# A minibinder along the edge strand of a putative exported protein

## The starting design and its pose

The target is a putative exported protein from Enterobacteriaceae, possibly a single domain of it. All structures and binding effects described here are computed predictions rather than measurements.

Target sequence: MLNVQINSYDAKGNLVDALLLSSFFGYEDIVRFSDFVIQPDYTINIDNYVIYRYEEGEYGIPDKLIKNSIPQVYLKEKYQIENGRFKLMFRSEISRGEMSQGKSKIKN

Starting binder, 69 residues: MEKIILEIVIYVDESEDDNLVKEKVKEVAEKISKVFPDLREFVDKDGTIYFESNSDDYIFIIKLGKSLK

Predicted complex (target, then binder):
């Protein structure tokens, strides 16, 4: 398992804060992973992706295997690094229902 | 030097494929080098390879984490 984390330490070596930047989570019916970008203005953007393996059936029970399922963004986060702390500036989550309707933050 | 240290650690299981670990380290180093082009490779006293960039506000370090726990 490979995880990427950013840790902040003060000049004395004390841990001030920590933030998970990238992770991978795989199950039979769902895969989740994240990726990050650090900007020169000390902001961190984290995109969280999901791959659904099966179509959603009645009552949310998995149905048919999805042919050529592709990653979709379900959560976007933005953090500002301030004095060694990771301050959440933005978080937007998209549900599976909203994804299947073609919704995006830009259009809605 | 009294700067805050931002340490980017790649945590790996002991069973991970060496090639996958190398690819992830390279990926992370490339992401940081695009933003902080003075990122350089170093070897510490125990032989562990790490990368460092020194900005006005922060010292950035990229390294492999020891799988403990």

The binder's first strand runs antiparallel to the target's N-terminal strand. Binder Ile5, Glu7, Val9, Tyr11 and Asp13 form backbone hydrogen bonds with target Tyr9, Asn7, Gln5, Asn3 and Met1, respectively. Binder Leu6 rests against target Ser8, Ile81 and Phe86.

Alongside, the binder's helix covers target Leu2, Val4, Phe36 and Ile38, and its Lys31 forms a salt bridge with target Asp35. Binder Phe36, Tyr58 and Phe60 gather around target Tyr42.

Each candidate carries one or more swaps and is compared with the parent, the best design up to that point.

## Binder position 6 and its surroundings

The first candidate has isoleucine in place of Leu6, alanine in place of Lys24 and methionine in place of Phe60. It underperforms in silico. Binder Ile6 picks up target Ile6 but loses target Phe86, and Met60 does not keep the contact that the aromatic ring made with target Tyr42. Ala24 still reaches target Leu2. Either lost contact could matter, but the swaps cannot be separated.

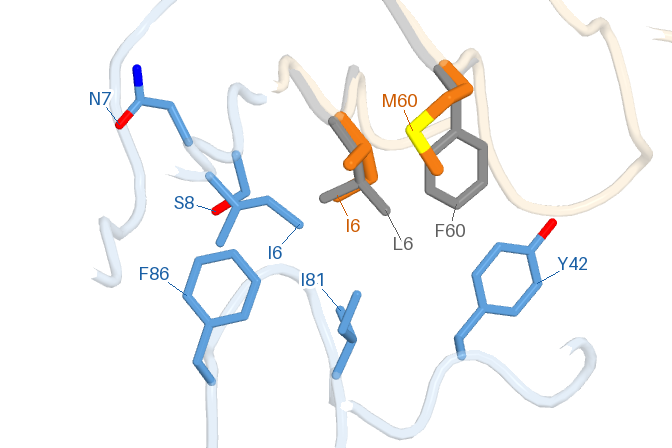
Isoleucine in place of Leu6 and methionine in place of Phe60 near target Tyr42, Ile81 and Phe86, with old side chains gray, new ones orange and target residues blue. Only one of the repeated predictions is pictured each time, with dashes for its possible hydrogen bonds; only those that persist from model to model count as bonds in the text.

With phenylalanine alone in place of Leu6, predicted affinity is lower. The ring keeps leucine's partners and adds target Ile6 and Gly84. However, binder Tyr58 loses its contact with target Ile81 and its hydrogen bond to the target Asn83 backbone, and binder Ser55 loses its bond to target Tyr42. The bulky ring may gain contacts at its neighbors' expense.

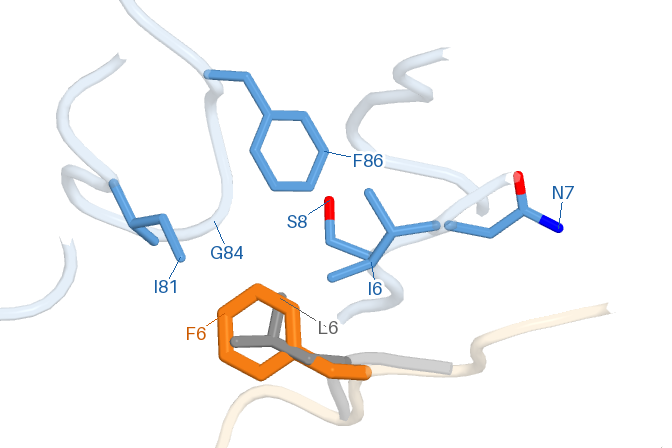
Phenylalanine in place of Leu6, with target Ile6, Ser8, Ile81, Gly84 and Phe86.

Methionine in place of Leu6 leaves predicted affinity about level. It retains target Ser8 and Phe86 and trades Ile81 for Ile6 and Gly84, while binder Tyr58 keeps its contacts. A flexible, nonpolar chain near leucine's size seems to fit, though the parent keeps Leu6.

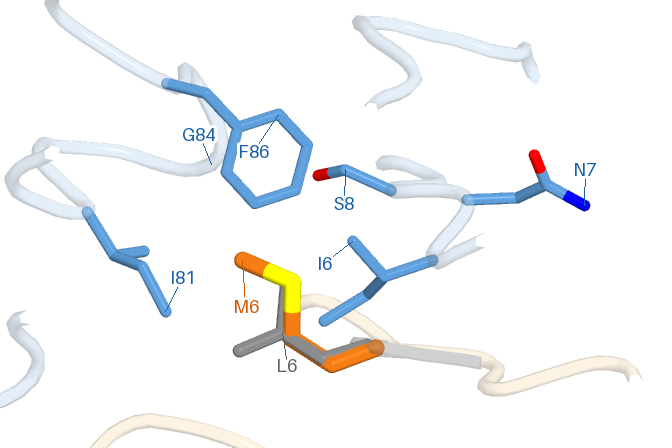
Methionine in place of Leu6, with target Ile6, Ser8, Ile81, Gly84 and Phe86.

Combining glutamine in place of Leu6, arginine in place of Glu27 and leucine in place of Phe36 is predicted to impair binding. Binder Gln6 hydrogen-bonds to target Ser8 but gives up the nonpolar contacts with Ile81 and Phe86, and binder Leu36 falls away from target Tyr42. Arg27 removes a like-charge pairing with target Asp35 without forming a salt bridge. Lost hydrophobic packing plausibly outweighs these polar changes.

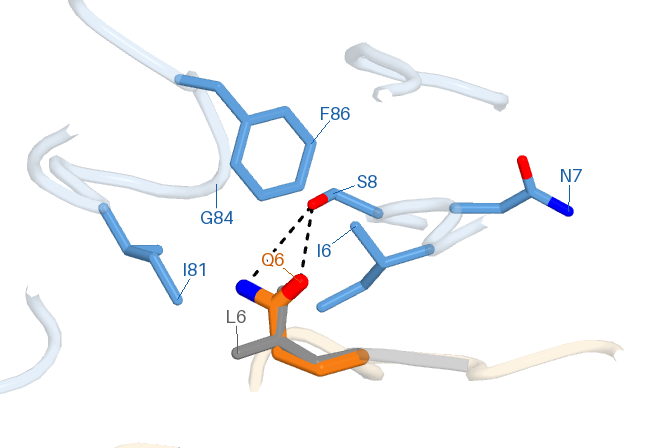
Glutamine in place of Leu6, with target Ser8, Ile81 and Phe86.

## The two ends of the strand pair

The next candidate carries asparagine in place of Glu16, asparagine in place of Val21 and arginine in place of Lys24. Predicted affinity falls. Binder Glu16 lay against target Met1 and hydrogen-bonded to its backbone, and the shorter Asn16 does neither. Asn21 loses valine's marginal contact with target Leu2, which Arg24 only grazes. Binder Asp13 also loses its backbone pairing with Met1, suggesting a looser hold on the target's N-terminus.

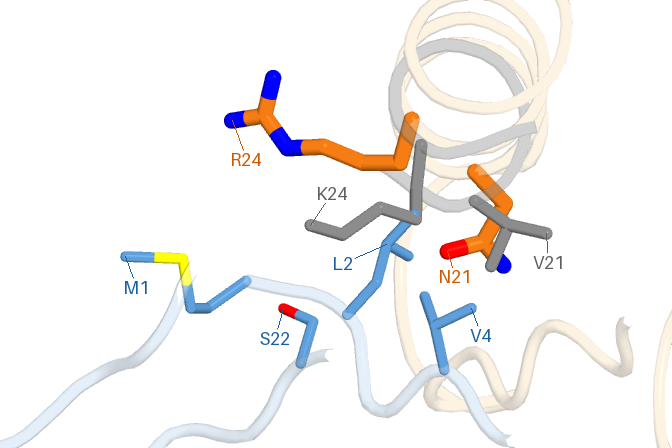
Arginine in place of Lys24 and asparagine in place of Val21, with target Met1, Leu2, Val4 and Ser22.

Arginine in place of Glu2 makes little difference in silico. At this opposite end of the binder strand, Arg2 settles against target Ala11, which glutamate only brushed. Alanine offers no charged partner, which may explain the indifference to charge. The swap is not kept.

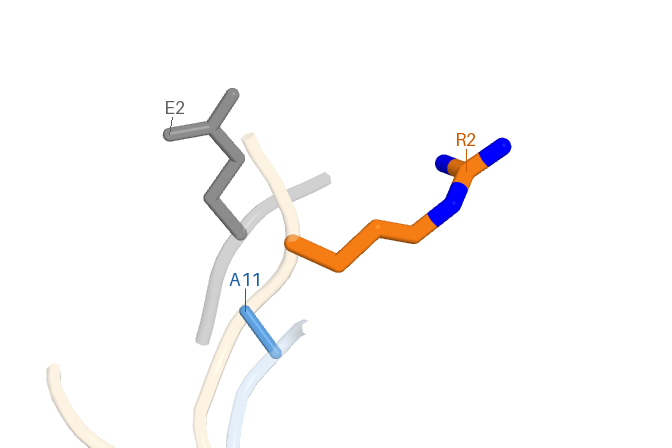
Arginine in place of Glu2, beside target Ala11.

## The helix face and the adjoining strand

A candidate with phenylalanine in place of Val12, phenylalanine in place of Val28 and glutamate in place of Phe60 underperforms the parent in silico. The new rings reach the same target residues as the valines did: Leu2 from position 12, and Val4 and Phe36 from position 28. Meanwhile, binder Glu60 loses target Tyr42, binder Leu6 loses target Phe86, and the salt bridge from binder Lys31 to target Asp35 breaks. Extra bulk may shift the helix, though removing the ring at position 60 could be just as important.

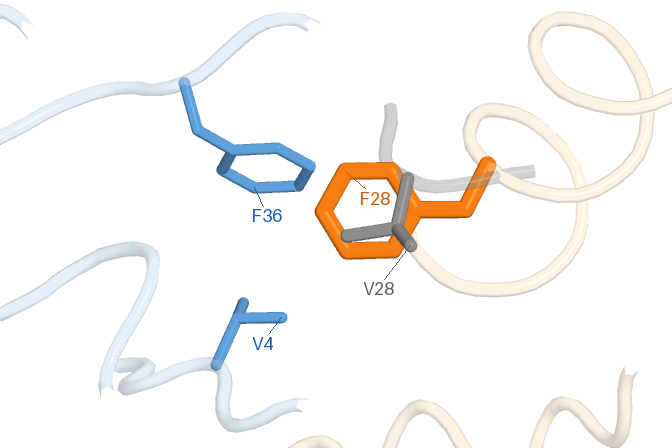
Phenylalanine in place of Val28, with target Val4 and Phe36.

Predicted affinity also drops with glutamine in place of Ile4, alanine in place of Val28 and tyrosine in place of Phe36. Binder Gln4 leaves target Asn83 and Gly84 for Asp10. Ala28 appears too short to reach target Val4 and Phe36, and binder Tyr36 makes only glancing contact with target Tyr42. Packing is lost at all three positions, so no single cause stands out.

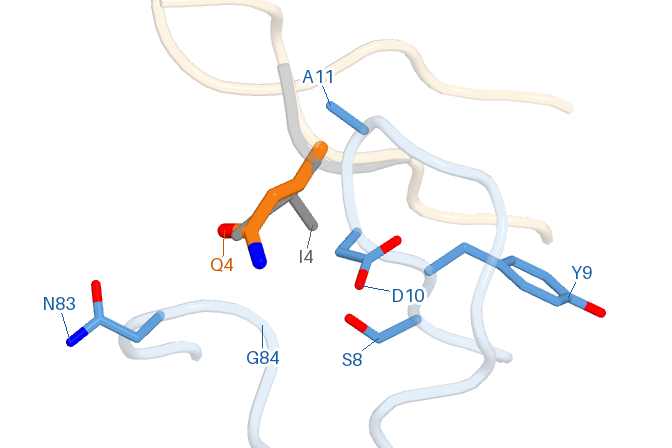
Glutamine in place of Ile4, with target Asp10, Asn83 and Gly84.

Lysine in place of Glu7, glutamate in place of Lys31 and leucine in place of Ile32 are together predicted to weaken binding. Binder Lys7 preserves the backbone pairing but not the side-chain hydrogen bonds to target Asn7 and Tyr9. Leu32 still meets target Ile38. Binder Glu31 loses everything lysine provided: the salt bridge to target Asp35, and both packing and a hydrogen bond to the backbone at target Phe36. An acid facing an acid is a likely liability.

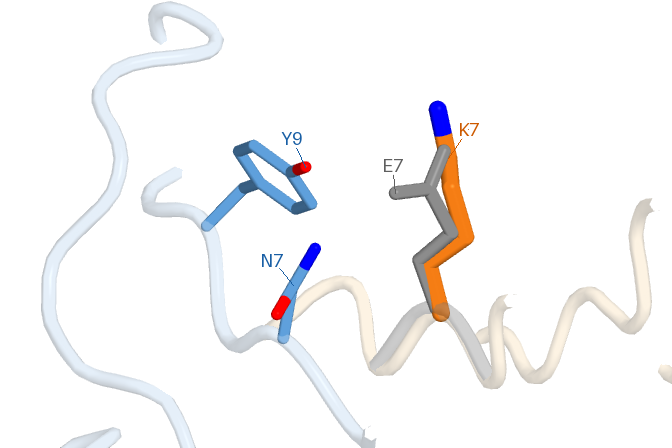
Lysine in place of Glu7, with target Asn7 and Tyr9.

With only glutamine in place of Glu7, predicted affinity is essentially unchanged. Binder Gln7 also drops the side-chain hydrogen bonds, while still pairing with the target Asn7 backbone and lying against target Tyr9. Those side-chain bonds therefore seem dispensable, which points toward the helix swaps in the preceding candidate. Glu7 stays in the parent.

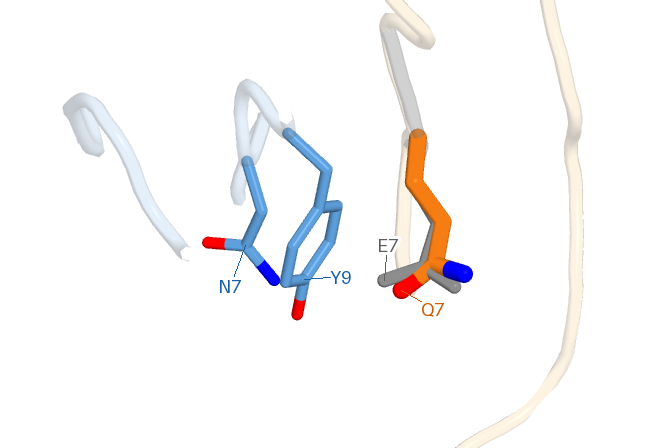
Glutamine in place of Glu7, with target Asn7 and Tyr9.

## The binder's second strand

Lysine in place of Glu41 is predicted to improve binding. Neither side chain makes a lasting contact with the target. Elsewhere, binder Glu2, Ile5 and Leu6 gain packing on target Ala11, Tyr9 and Ile6, while binder Val28, Ile32 and Ser55 lose contacts with target Val4, Ile38 and Tyr42. This exchange does not clearly explain the gain. The target is acidic overall, so a long-range charge effect is possible. This candidate becomes the parent.

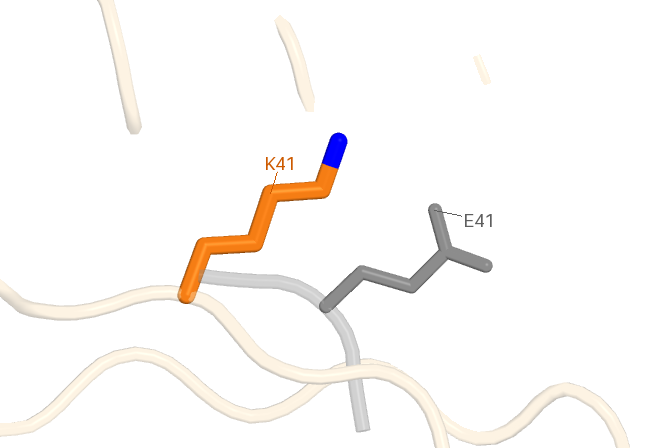
Lysine in place of Glu41, with the old binder laid onto the new pose and no target residue near enough to be drawn.

## The paired strand and the helix tip

On this parent, phenylalanine in place of Tyr11, proline in place of Val12 and isoleucine in place of Val35 lower predicted affinity. Binder Phe11 stays paired with target Asn3, but its ring moves from target Gln5 to Asn3. Pro12 retains only a faint contact with target Leu2, and Ile35 meets the same target residues as valine: Ile38, Gln39 and Pro40. Proline has no backbone NH and suits strands poorly, making it a plausible but unisolated cause.

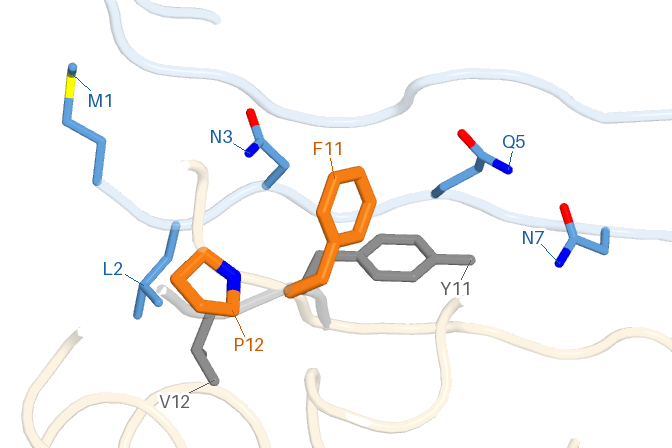
Phenylalanine in place of Tyr11 and proline in place of Val12, with target Met1, Leu2, Asn3, Gln5 and Asn7.

With methionine in place of Glu7, isoleucine in place of Val35 and isoleucine in place of Phe36, predicted affinity falls sharply. Binder Met7 loses the same hydrogen bonds that glutamine gave up harmlessly, and Ile35 again keeps valine's partners. The clearest change is at binder position 36. In this parent its ring spans target Ile38, Pro40 and Tyr42, whereas isoleucine only skims Tyr42. Loss of the ring is the leading suspect, although the other swaps may contribute.

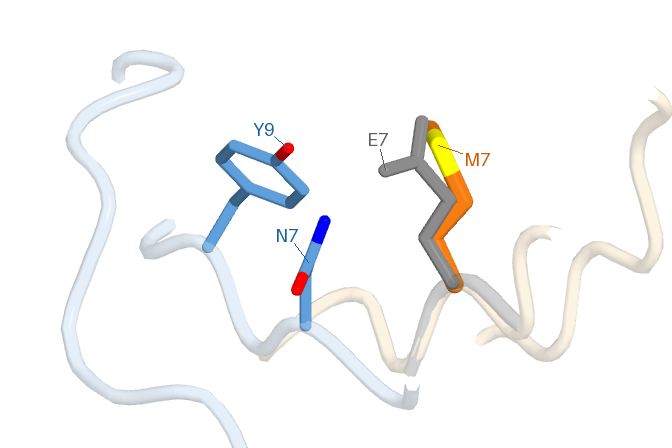
Methionine in place of Glu7, with target Asn7 and Tyr9.

A candidate with glutamate in place of Asp18, alanine in place of Val35 and glutamate in place of Lys45 outperforms the parent in silico. Binder positions 18 and 45 have no persistent target contact before or after. Ala35 keeps target Gln39 but releases Ile38 and Pro40, and binder Asp13 loses its hydrogen bonds to target Met1. These losses do not account for the gain. Alanine and glutamate favor helices more than valine and aspartate do, so a steadier binder helix is one possibility. All three swaps pass into the new parent.

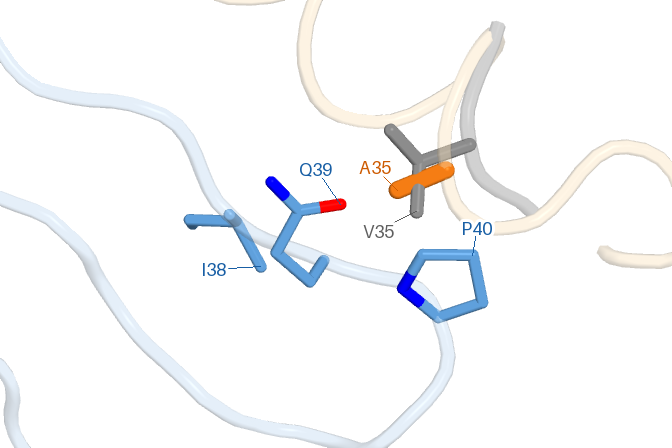
Alanine in place of Val35, with target Ile38, Gln39 and Pro40.

## The fourth strand and the middle of the helix

Isoleucine in place of Leu64 has no appreciable effect on predicted affinity. Neither residue holds a contact with the target from this position in the binder's fourth strand. Binder Asp13 regains a hydrogen bond to target Met1, and binder Lys24 reaches target Val4, without evident benefit. The parent is retained.

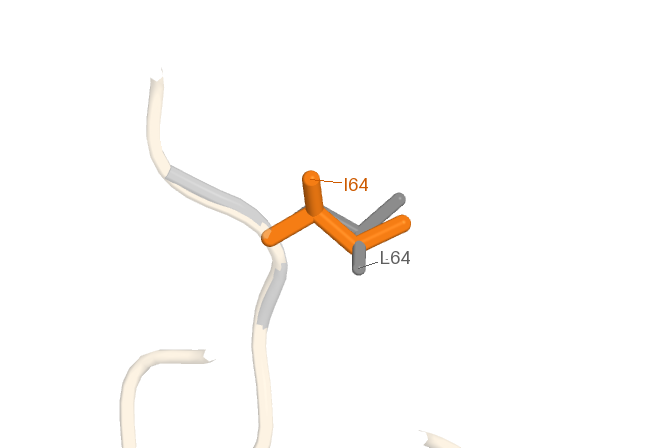
Isoleucine in place of Leu64, with no target residue near enough to be drawn.

With leucine in place of Lys26, the candidate matches the parent in silico. This binder helix position stays out of the interface with either side chain, consistent with the neutral result. The swap is not carried forward.

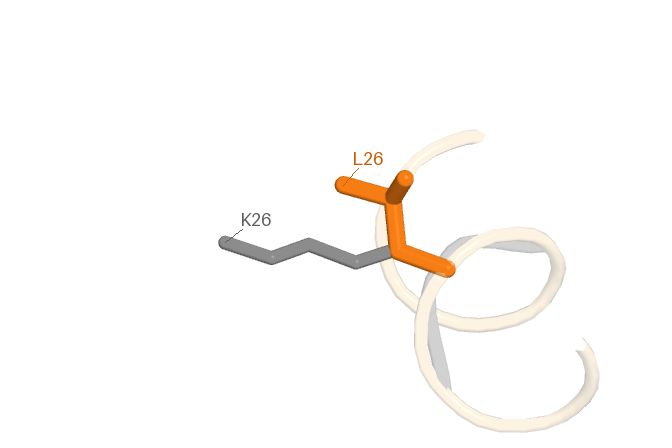
Leucine in place of Lys26, with no target residue near enough to be drawn.

## The interface as a whole

The best design has glutamate in place of Asp18, alanine in place of Val35, lysine in place of Glu41 and glutamate in place of Lys45. Its predicted affinity is far higher than that of the starting design, and its interface is modelled with confidence.

Final binder: MEKIILEIVIYVDESEDENLVKEKVKEVAEKISKAFPDLRKFVDEDGTIYFESNSDDYIFIIKLGKSLK

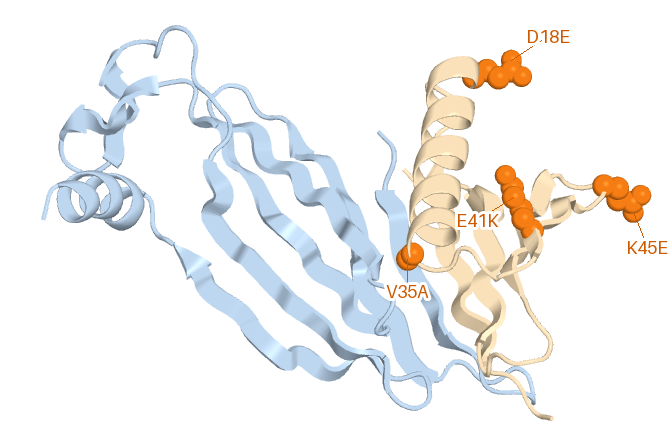
The final complex, with the target pale blue, the binder pale orange and side chains that differ from the start as orange spheres.

The predictions favor a binder strand that pairs with target Asn3, Gln5, Asn7 and Tyr9 through binder positions 11, 9, 7 and 5. Position 6 suits a medium-sized nonpolar side chain, leucine or methionine, against target Phe86, while phenylalanine alone lowers predicted affinity. Position 7 accepts glutamate or glutamine, and position 2 tolerates either charge.

The remaining preferences come from combined swaps and are less certain. Around target Tyr42, the predictions favor phenylalanine at binder positions 36 and 60, beside the untested Tyr58. They also favor binder Lys31 opposite target Asp35, a valine-sized residue at position 28 against target Phe36, Ile4 against target Asn83 and Gly84, and Val12, Glu16 and Lys24 around target Met1 and Leu2. Alanine suffices at binder position 35.

The changes to avoid, on these predictions, are proline in the paired strand, an acid facing target Asp35, and polar or ill-sized replacements at the hydrophobic contacts. More contacts do not by themselves raise predicted affinity, and positions outside the interface deserve attention, as binder Lys41 shows.